Biochemist: How does a small helical binder grip a surface where leucines and aromatic rings, which favor burial, lie among charged groups that need water or a polar partner? That is the problem at this site on a DUF7674 domain-containing protein from Micromonospora.

The target sequence is MLAAKDAAEVRRWTSNPSAADADEGDAEDPPLLLRLSHLAGALTEHVDDMPASERVAFFGILDAVLADGDQSERDAVATGFLESMMAAADRGFDLRRVWHELGPRAQRYCRDWNAFTGVRSPDFMRPA

The starting minibinder, 78 residues long, is MKKLPLSELIDYYNELIAIKKKLEAIGDEESERLITKVNRVINAIENAIKNGIEIDAEFLELAVLKVRLMYRHILAER

Here is the predicted structure of the unmutated complex.
Amino acid sequence: MLAAKDAAEVRRWTSNPSAADADEGDAEDPPLLLRLSHLAGALTEHVDDMPASERVAFFGILDAVLADGDQSERDAVATGFLESMMAAADRGFDLRRVWHELGPRAQRYCRDWNAFTGVRSPDFMRPA
Amino acid sequence: MKKLPLSELIDYYNELIAIKKKLEAIGDEESERLITKVNRVINAIENAIKNGIEIDAEFLELAVLKVRLMYRHILAER
Repeated sequence: MLAAKDAAEVRRWTSNPSAADADEGDAEDPPLLLRLSHLAGALTEHVDDMPASERVAFFGILDAVLADGDQSERDAVATGFLESMMAAADRGFDLRRVWHELGPRAQRYCRDWNAFTGVRSPDFMRPA
Repeated sequence: MKKLPLSELIDYYNELIAIKKKLEAIGDEESERLITKVNRVINAIENAIKNGIEIDAEFLELAVLKVRLMYRHILAER
């Protein structure tokens, strides 16, 4: 079951794309990289608990951060979210469930991560 | 593409192995996710050493720095 905290985190991103570096309740929040890592684990574990339209909106924001974010934000998306999503796939998550919902920059990062680590990207991950 | 000397590859490898062992002792879900990332980097280094494949030094250095960052955070929560 997707926890209410995790659903709220996704909605925070989709409602305010700047929320990742905003001032709201910042004193006790974990770093962005770790928040996105946790979210990737929760989302992949409970992928059916969120409508595809919300996933697509969230992934679109991640791709926008990969394009226009500062280094810390780009690292949080790449290493925090995307590498954690790929780790979930290594542990049994069916990446096909979300692959075509990811933006092109996220897709390219996942392929580059596979190439760097010596993992063959399956056909569904390859560009047209 | 910059090359790394074998001694540096071995140093990174040993560091990642040590981090992995510490994470295994913690055993929580966050540690297990990091172990999976660490294993991918370890496998890349092993493949480079075993098969003579050149590894992208800048990518490896960045990957190790990111592992260190995540590892330090996990330790700080303990």

Structural biologist: All structures and binding changes here are computed predictions, not measurements. Each mutant of the binder is compared with the working design, the best so far.

Biochemist: What do F59->P, A63->Q and K66->F do in helix 3?

Structural biologist: The starting binder has no reliable placement, so its contacts are unknown. Together, the mutations are predicted to stabilize the complex greatly, and this becomes the working design. F66 lies against target L33, S37 and T79, while Q63 hydrogen-bonds to target T79 and E83 and touches W113. P59 makes no consistent contact. A ring plausibly suits the leucine patch better than lysine, but no mutation can take sole credit.

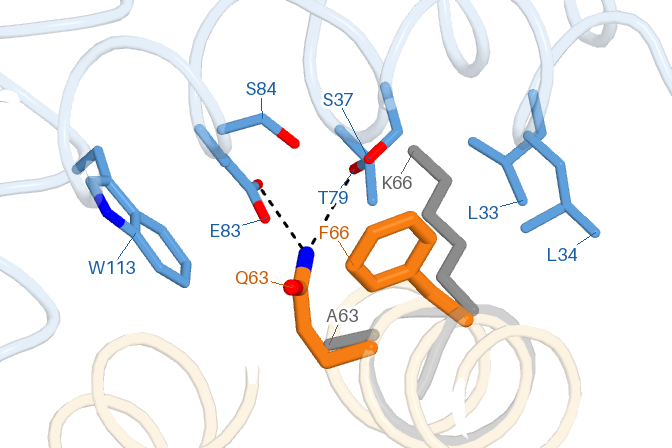
K66->F and A63->Q near target L33, T79 and E83, with the old binder overlaid on the new pose, old side chains gray, new ones orange and target residues blue. Dashes in these pictures mark polar contacts in a single prediction; the description keeps to bonds found in a majority of the models.

Biochemist: What about Q63->Y, replacing that partner of target T79 and E83?

Structural biologist: Predicted binding is sharply reduced, and the binder's placement becomes uncertain. Tyrosine may be too bulky here.

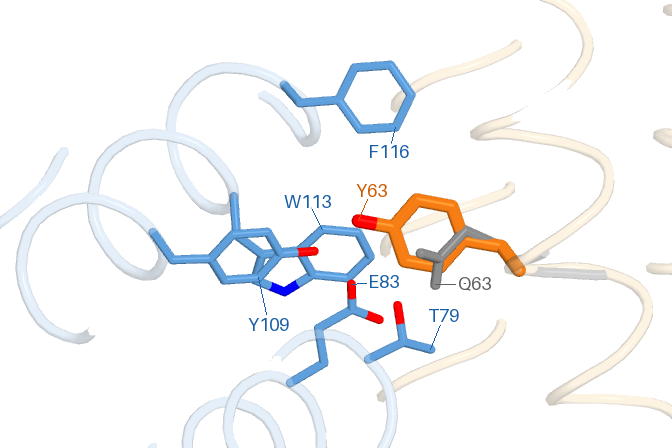
Q63->Y overlaid on the earlier pose, near target T79, E83 and W113.

Biochemist: And K37->W in helix 2, with I55->V in the loop?

Structural biologist: K37 forms a salt bridge with target E83, touches W113 and hydrogen-bonds to the T79 backbone. I55 touches target F116. The modelled interface deteriorates severely, leaving no dependable pose. Losing lysine's polar contacts could explain it, though valine may contribute.

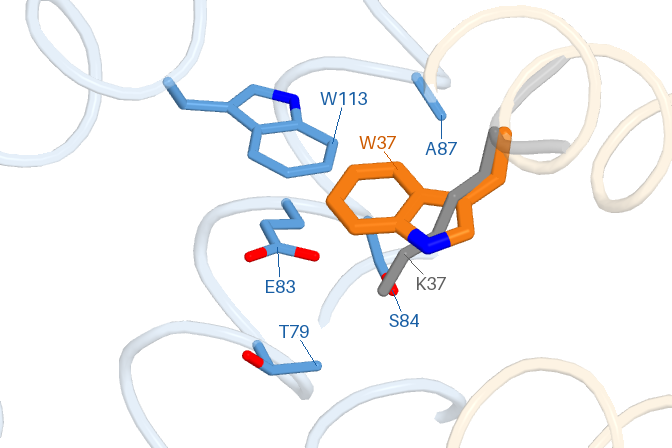
K37->W overlaid on the earlier pose, near target T79, E83 and W113.

Biochemist: How about I55->L with P59->R?

Structural biologist: I55 rests on target F116, while P59 has no regular partner. Predicted binding is improved, and both mutations are kept. L55 still meets target F116, and R59 reaches target W113 and F116. Its long side chain probably covers aromatic surface that proline cannot.

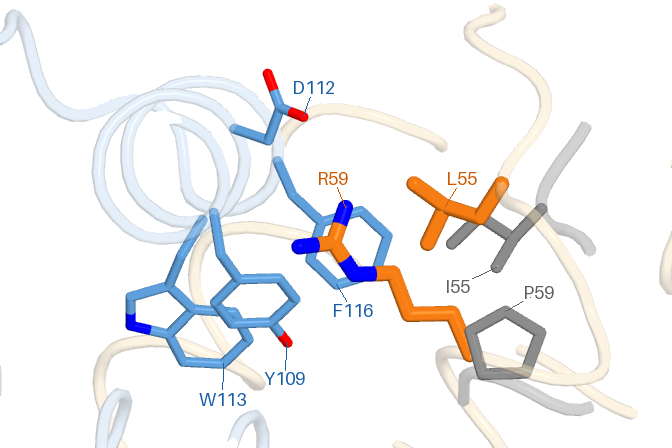
P59->R and I55->L beside target W113 and F116.

Biochemist: What if K37->L alone replaces the lysine paired with target E83?

Structural biologist: That is predicted to destabilize the complex substantially. Leucine still touches target E83, but the salt bridge, backbone hydrogen bond and W113 contact disappear. The carboxylate apparently needs a polar partner.

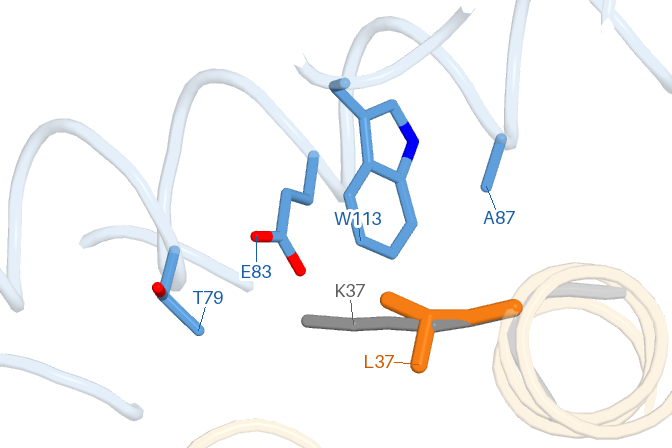
K37->L near target T79, E83 and W113.

Biochemist: What happens with E30->D, F66->L and M70->F?

Structural biologist: E30 has no consistent contact, F66 covers target L33, S37 and T79, and M70 touches target L34. The modelled interface deteriorates markedly. L66 loses target S37, although F70 picks it up, and contacts with target D75, R91 and W113 drop away elsewhere. Leucine may underfill the space at binder position 66.

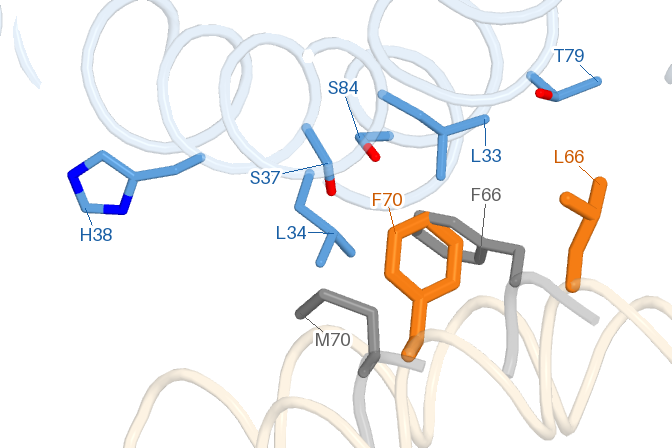
F66->L and M70->F near target L33, L34 and S37.

Biochemist: And A44->G with Q63->A?

Structural biologist: A44, in helix 2, touches target F116, and Q63 hydrogen-bonds to target T79 and E83. The modelled interface improves, so both mutations carry forward. G44 makes a backbone-to-backbone hydrogen bond with target T117. Binder A63 and V41 touch target W113, and binder L60 meets target F116. Smaller side chains may let the helices settle closer, and glutamine's hydrogen bonds appear dispensable.

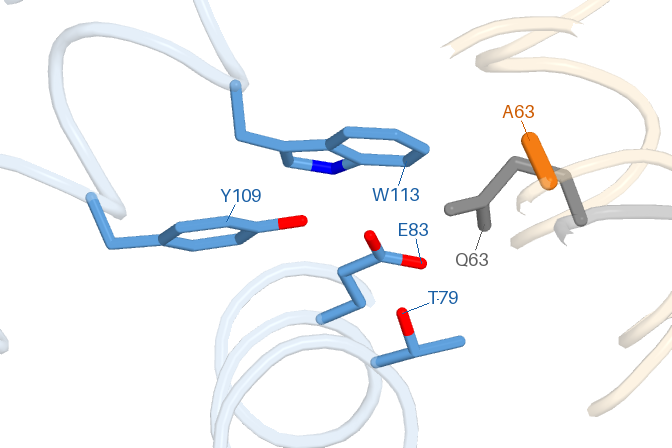
Q63->A near target T79, E83 and W113.

Biochemist: Further along helix 3, what does H73->E do?

Structural biologist: H73 leans on target L34. The mutation is predicted to stabilize the complex and joins the working design. E73 keeps that contact and hydrogen-bonds to target H38, while binder F66 and M70 gain target L34 and H38, respectively. A carboxylate accepting histidine's hydrogen bond likely secures this end.

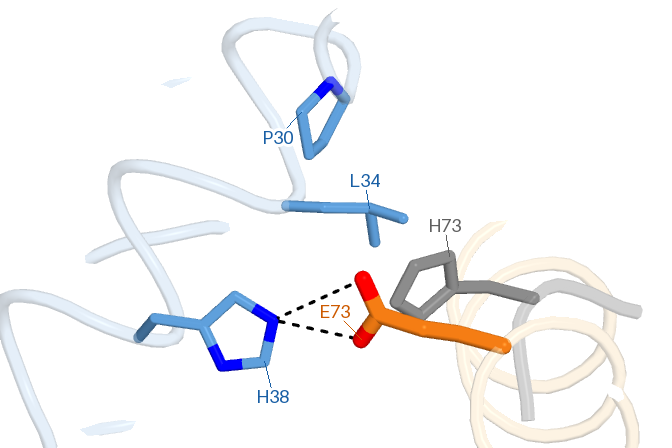
H73->E beside target L34 and H38.

Biochemist: What about K37->S with L55->I?

Structural biologist: K37 engages target T79, E83 and W113, and L55 touches target F116. Predicted binding is reduced. Isoleucine retains its neighbor, but the new serine only grazes target A87, and binder G44 loses its backbone bond. Serine is polar but probably too short to reach target E83.

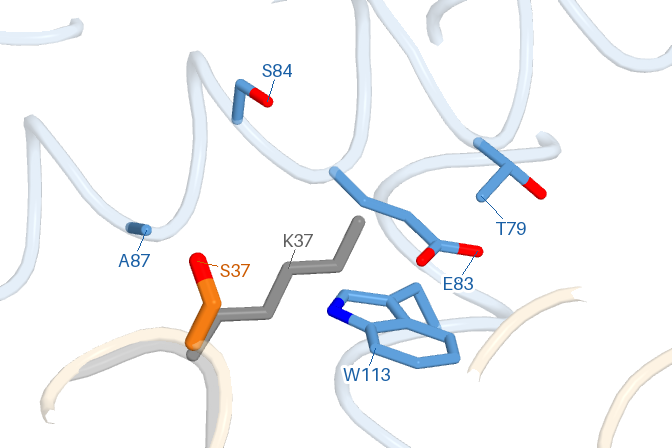
K37->S near target E83, A87 and W113.

Biochemist: How do R33->N, L69->A and E73->V fare?

Structural biologist: R33 touches target R91, L69 and E73 touch target L34, and E73 bonds to target H38. The modelled interface deteriorates greatly. N33 gains a hydrogen bond to target R91, but A69 loses contact and V73 only brushes target L34. Uncovering the target's L34 and H38 probably outweighs the new bond.

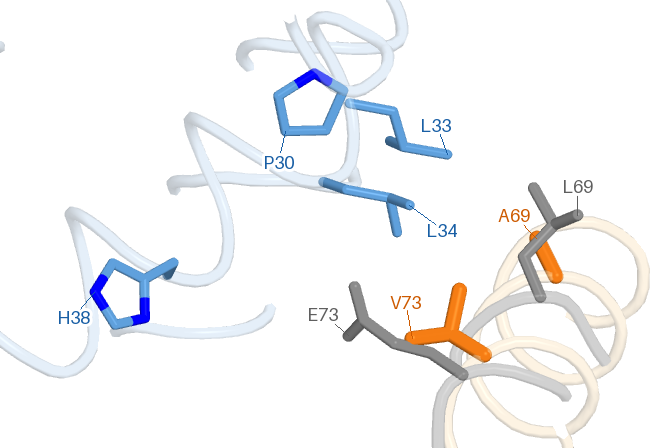
E73->V and L69->A near target L34 and H38.

Biochemist: And L60->V with A63->F?

Structural biologist: L60 sits against target F116, and A63 against target W113. The pair is predicted to destabilize the complex. V60 loses its contact, F63 still meets target W113, and binder K37 shifts from target E83 toward target S37 and S84. The ring may crowd the lysine, echoing the earlier tyrosine at 63.

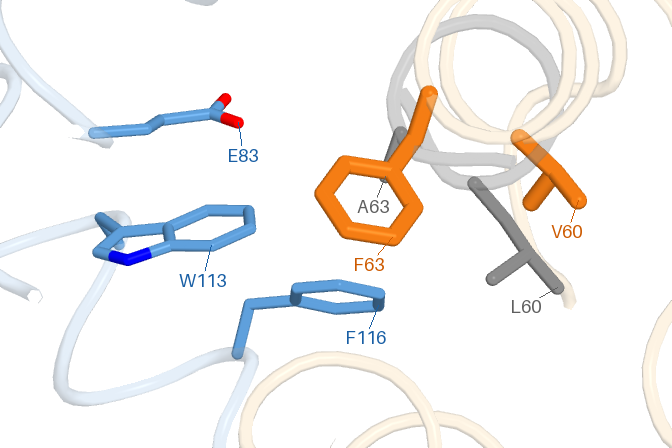
A63->F and L60->V near target E83, W113 and F116.

Biochemist: What comes of N47->R, R59->F and E73->H?

Structural biologist: The old residues contact target G118, F116, and the L34 and H38 pair, respectively. Predicted binding is reduced. R47 keeps target G118, and F59 spreads across target Y109, D112, W113 and F116. However, H73 loses the bond to target H38, and neighboring packing loosens, which may cost more than the ring gains.

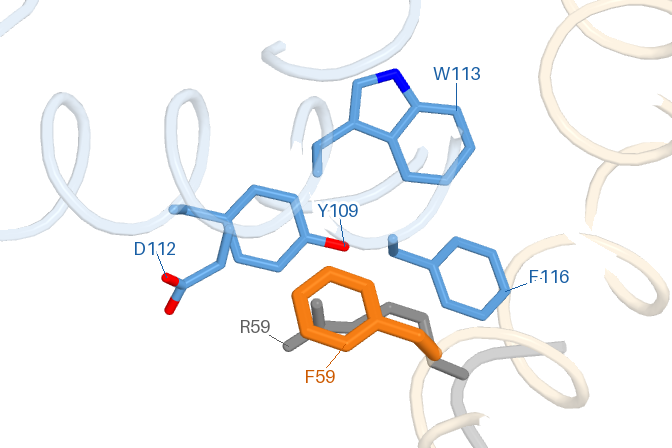
R59->F beside target Y109, D112, W113 and F116.

Biochemist: What about N47->M alone, at that contact with target G118?

Structural biologist: Predicted binding is essentially unchanged, so asparagine stays. Methionine only skims target G118, suggesting that this contact contributes little.

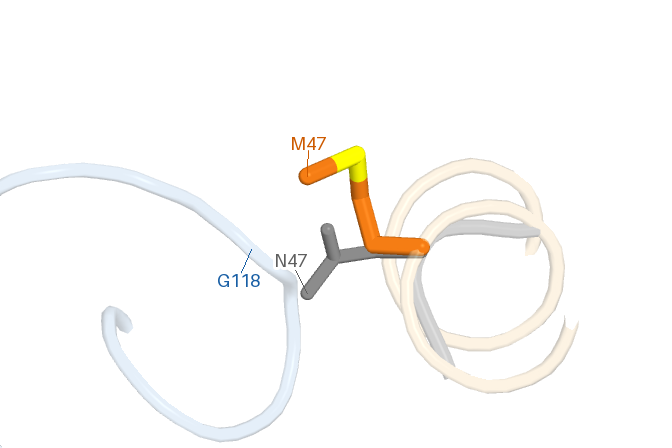
N47->M beside target G118.

Biochemist: How do R33->E, K37->Y and M70->Y fare?

Structural biologist: R33 touches target R91, K37 has its salt bridge to target E83, and M70 covers target L34 and H38. The modelled interface improves, making this the working design. Y37 hydrogen-bonds to target E83 and lies against W113, so a long hydrogen-bond donor apparently serves without a charge. E33 may relieve repulsion beside target R91, while Y70 retains methionine's partners. Binder R40 and R59 also gain packing against target D90 and Y109, respectively. The three contributions cannot be separated.

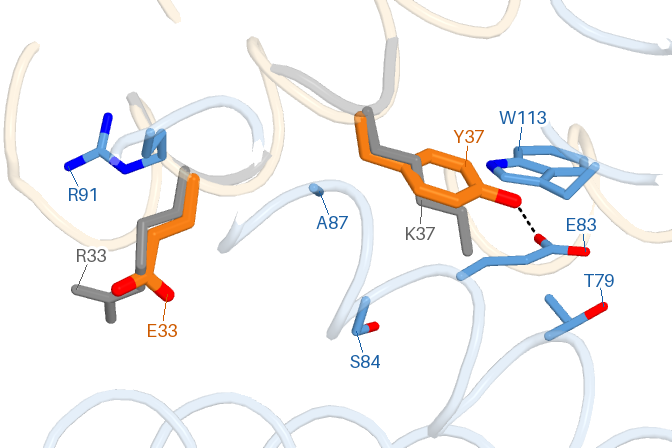
K37->Y and R33->E near target E83, R91 and W113.

Biochemist: And L60->Y with Y70->F?

Structural biologist: L60 meets target F116, and Y70 spans target L34 and H38. Predicted binding is greatly reduced. Y60 retains its partner, but binder F70 and E73 lose packing against target H38, and binder R59 leaves target Y109. Either added bulk at 60 or the missing hydroxyl at 70 could be responsible.

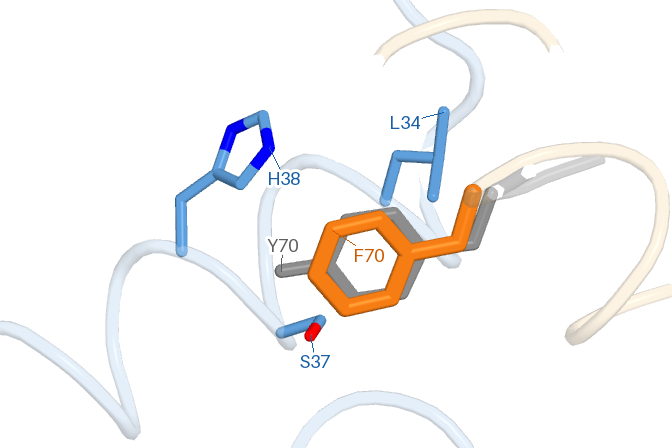
Y70->F near target L34, S37 and H38.

Biochemist: What do E30->D and E32->N do in helix 2?

Structural biologist: These glutamates just brush target H38 and R91, respectively. The modelled interface holds about level, and neither mutation is kept. D30 has no lasting contact and N32 still grazes target R91, so both positions seem peripheral.

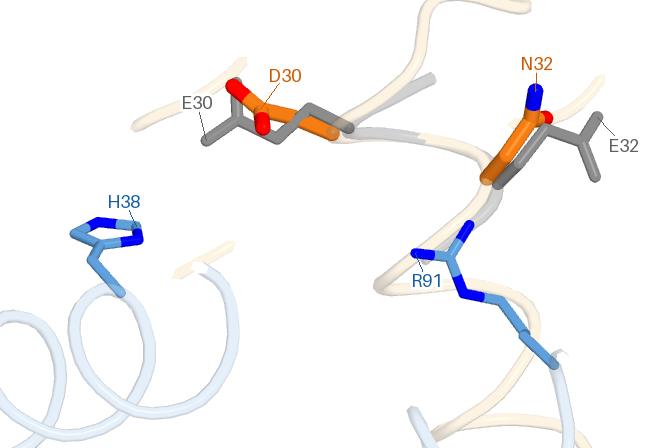
E32->N and E30->D with target H38 and R91.

Biochemist: What about N43->Q, F66->V and Y70->L?

Structural biologist: N43 hydrogen-bonds to the target backbone at T117 and G118, while F66 and Y70 together cover target L33, L34, S37, H38 and T79. The mutations are predicted to destabilize the complex severely, and no reliable pose remains. Losing both rings and lengthening the amide could each matter, but there are no new contacts to tell us.

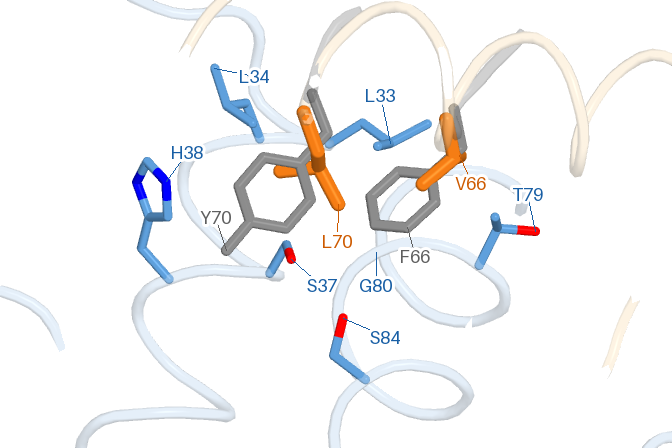
F66->V and Y70->L overlaid on the earlier pose, near target L33, L34 and H38.

Biochemist: Which design comes out best overall?

Structural biologist: The one carrying R33->E, K37->Y, A44->G, I55->L, F59->R, K66->F, M70->Y and H73->E, with position 63 back at alanine. Its interface is confidently modelled, and predicted binding is greatly improved over the start.

Its sequence is MKKLPLSELIDYYNELIAIKKKLEAIGDEESEELITYVNRVINGIENAIKNGIELDAERLELAVLFVRLYYREILAER

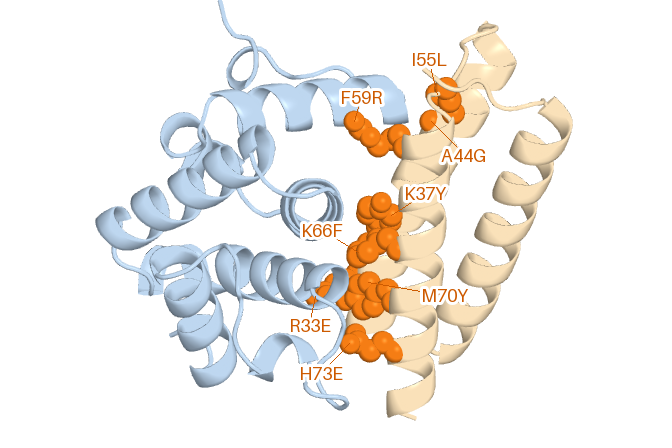
The whole final complex, with the target pale blue, the binder pale orange and side chains that differ from the start as orange spheres.

Biochemist: So what does this target want from a binder?

Structural biologist: The predictions favor covering target L33, L34 and H38 with binder F66, L69 and Y70, with glutamate at 73 to bond to the histidine. Centrally, they favor a long hydrogen-bond donor at binder 37, lysine or tyrosine, facing target E83. Target W113 and F116 suit the nonpolar surfaces of binder V41, L55 and L60 and the long chain of R59. Binder N43 and G44 bond to the target backbone around T117, and binder R40 forms a salt bridge with target D90, though no mutant tests that pair.

The predictions argue against short or purely nonpolar side chains at binder 37, rings at 63, smaller residues at 66 and losing the carboxylate at 73. Several of these preferences rest on combined mutations, and the clearest single-mutation evidence is at positions 37, 63 and 73.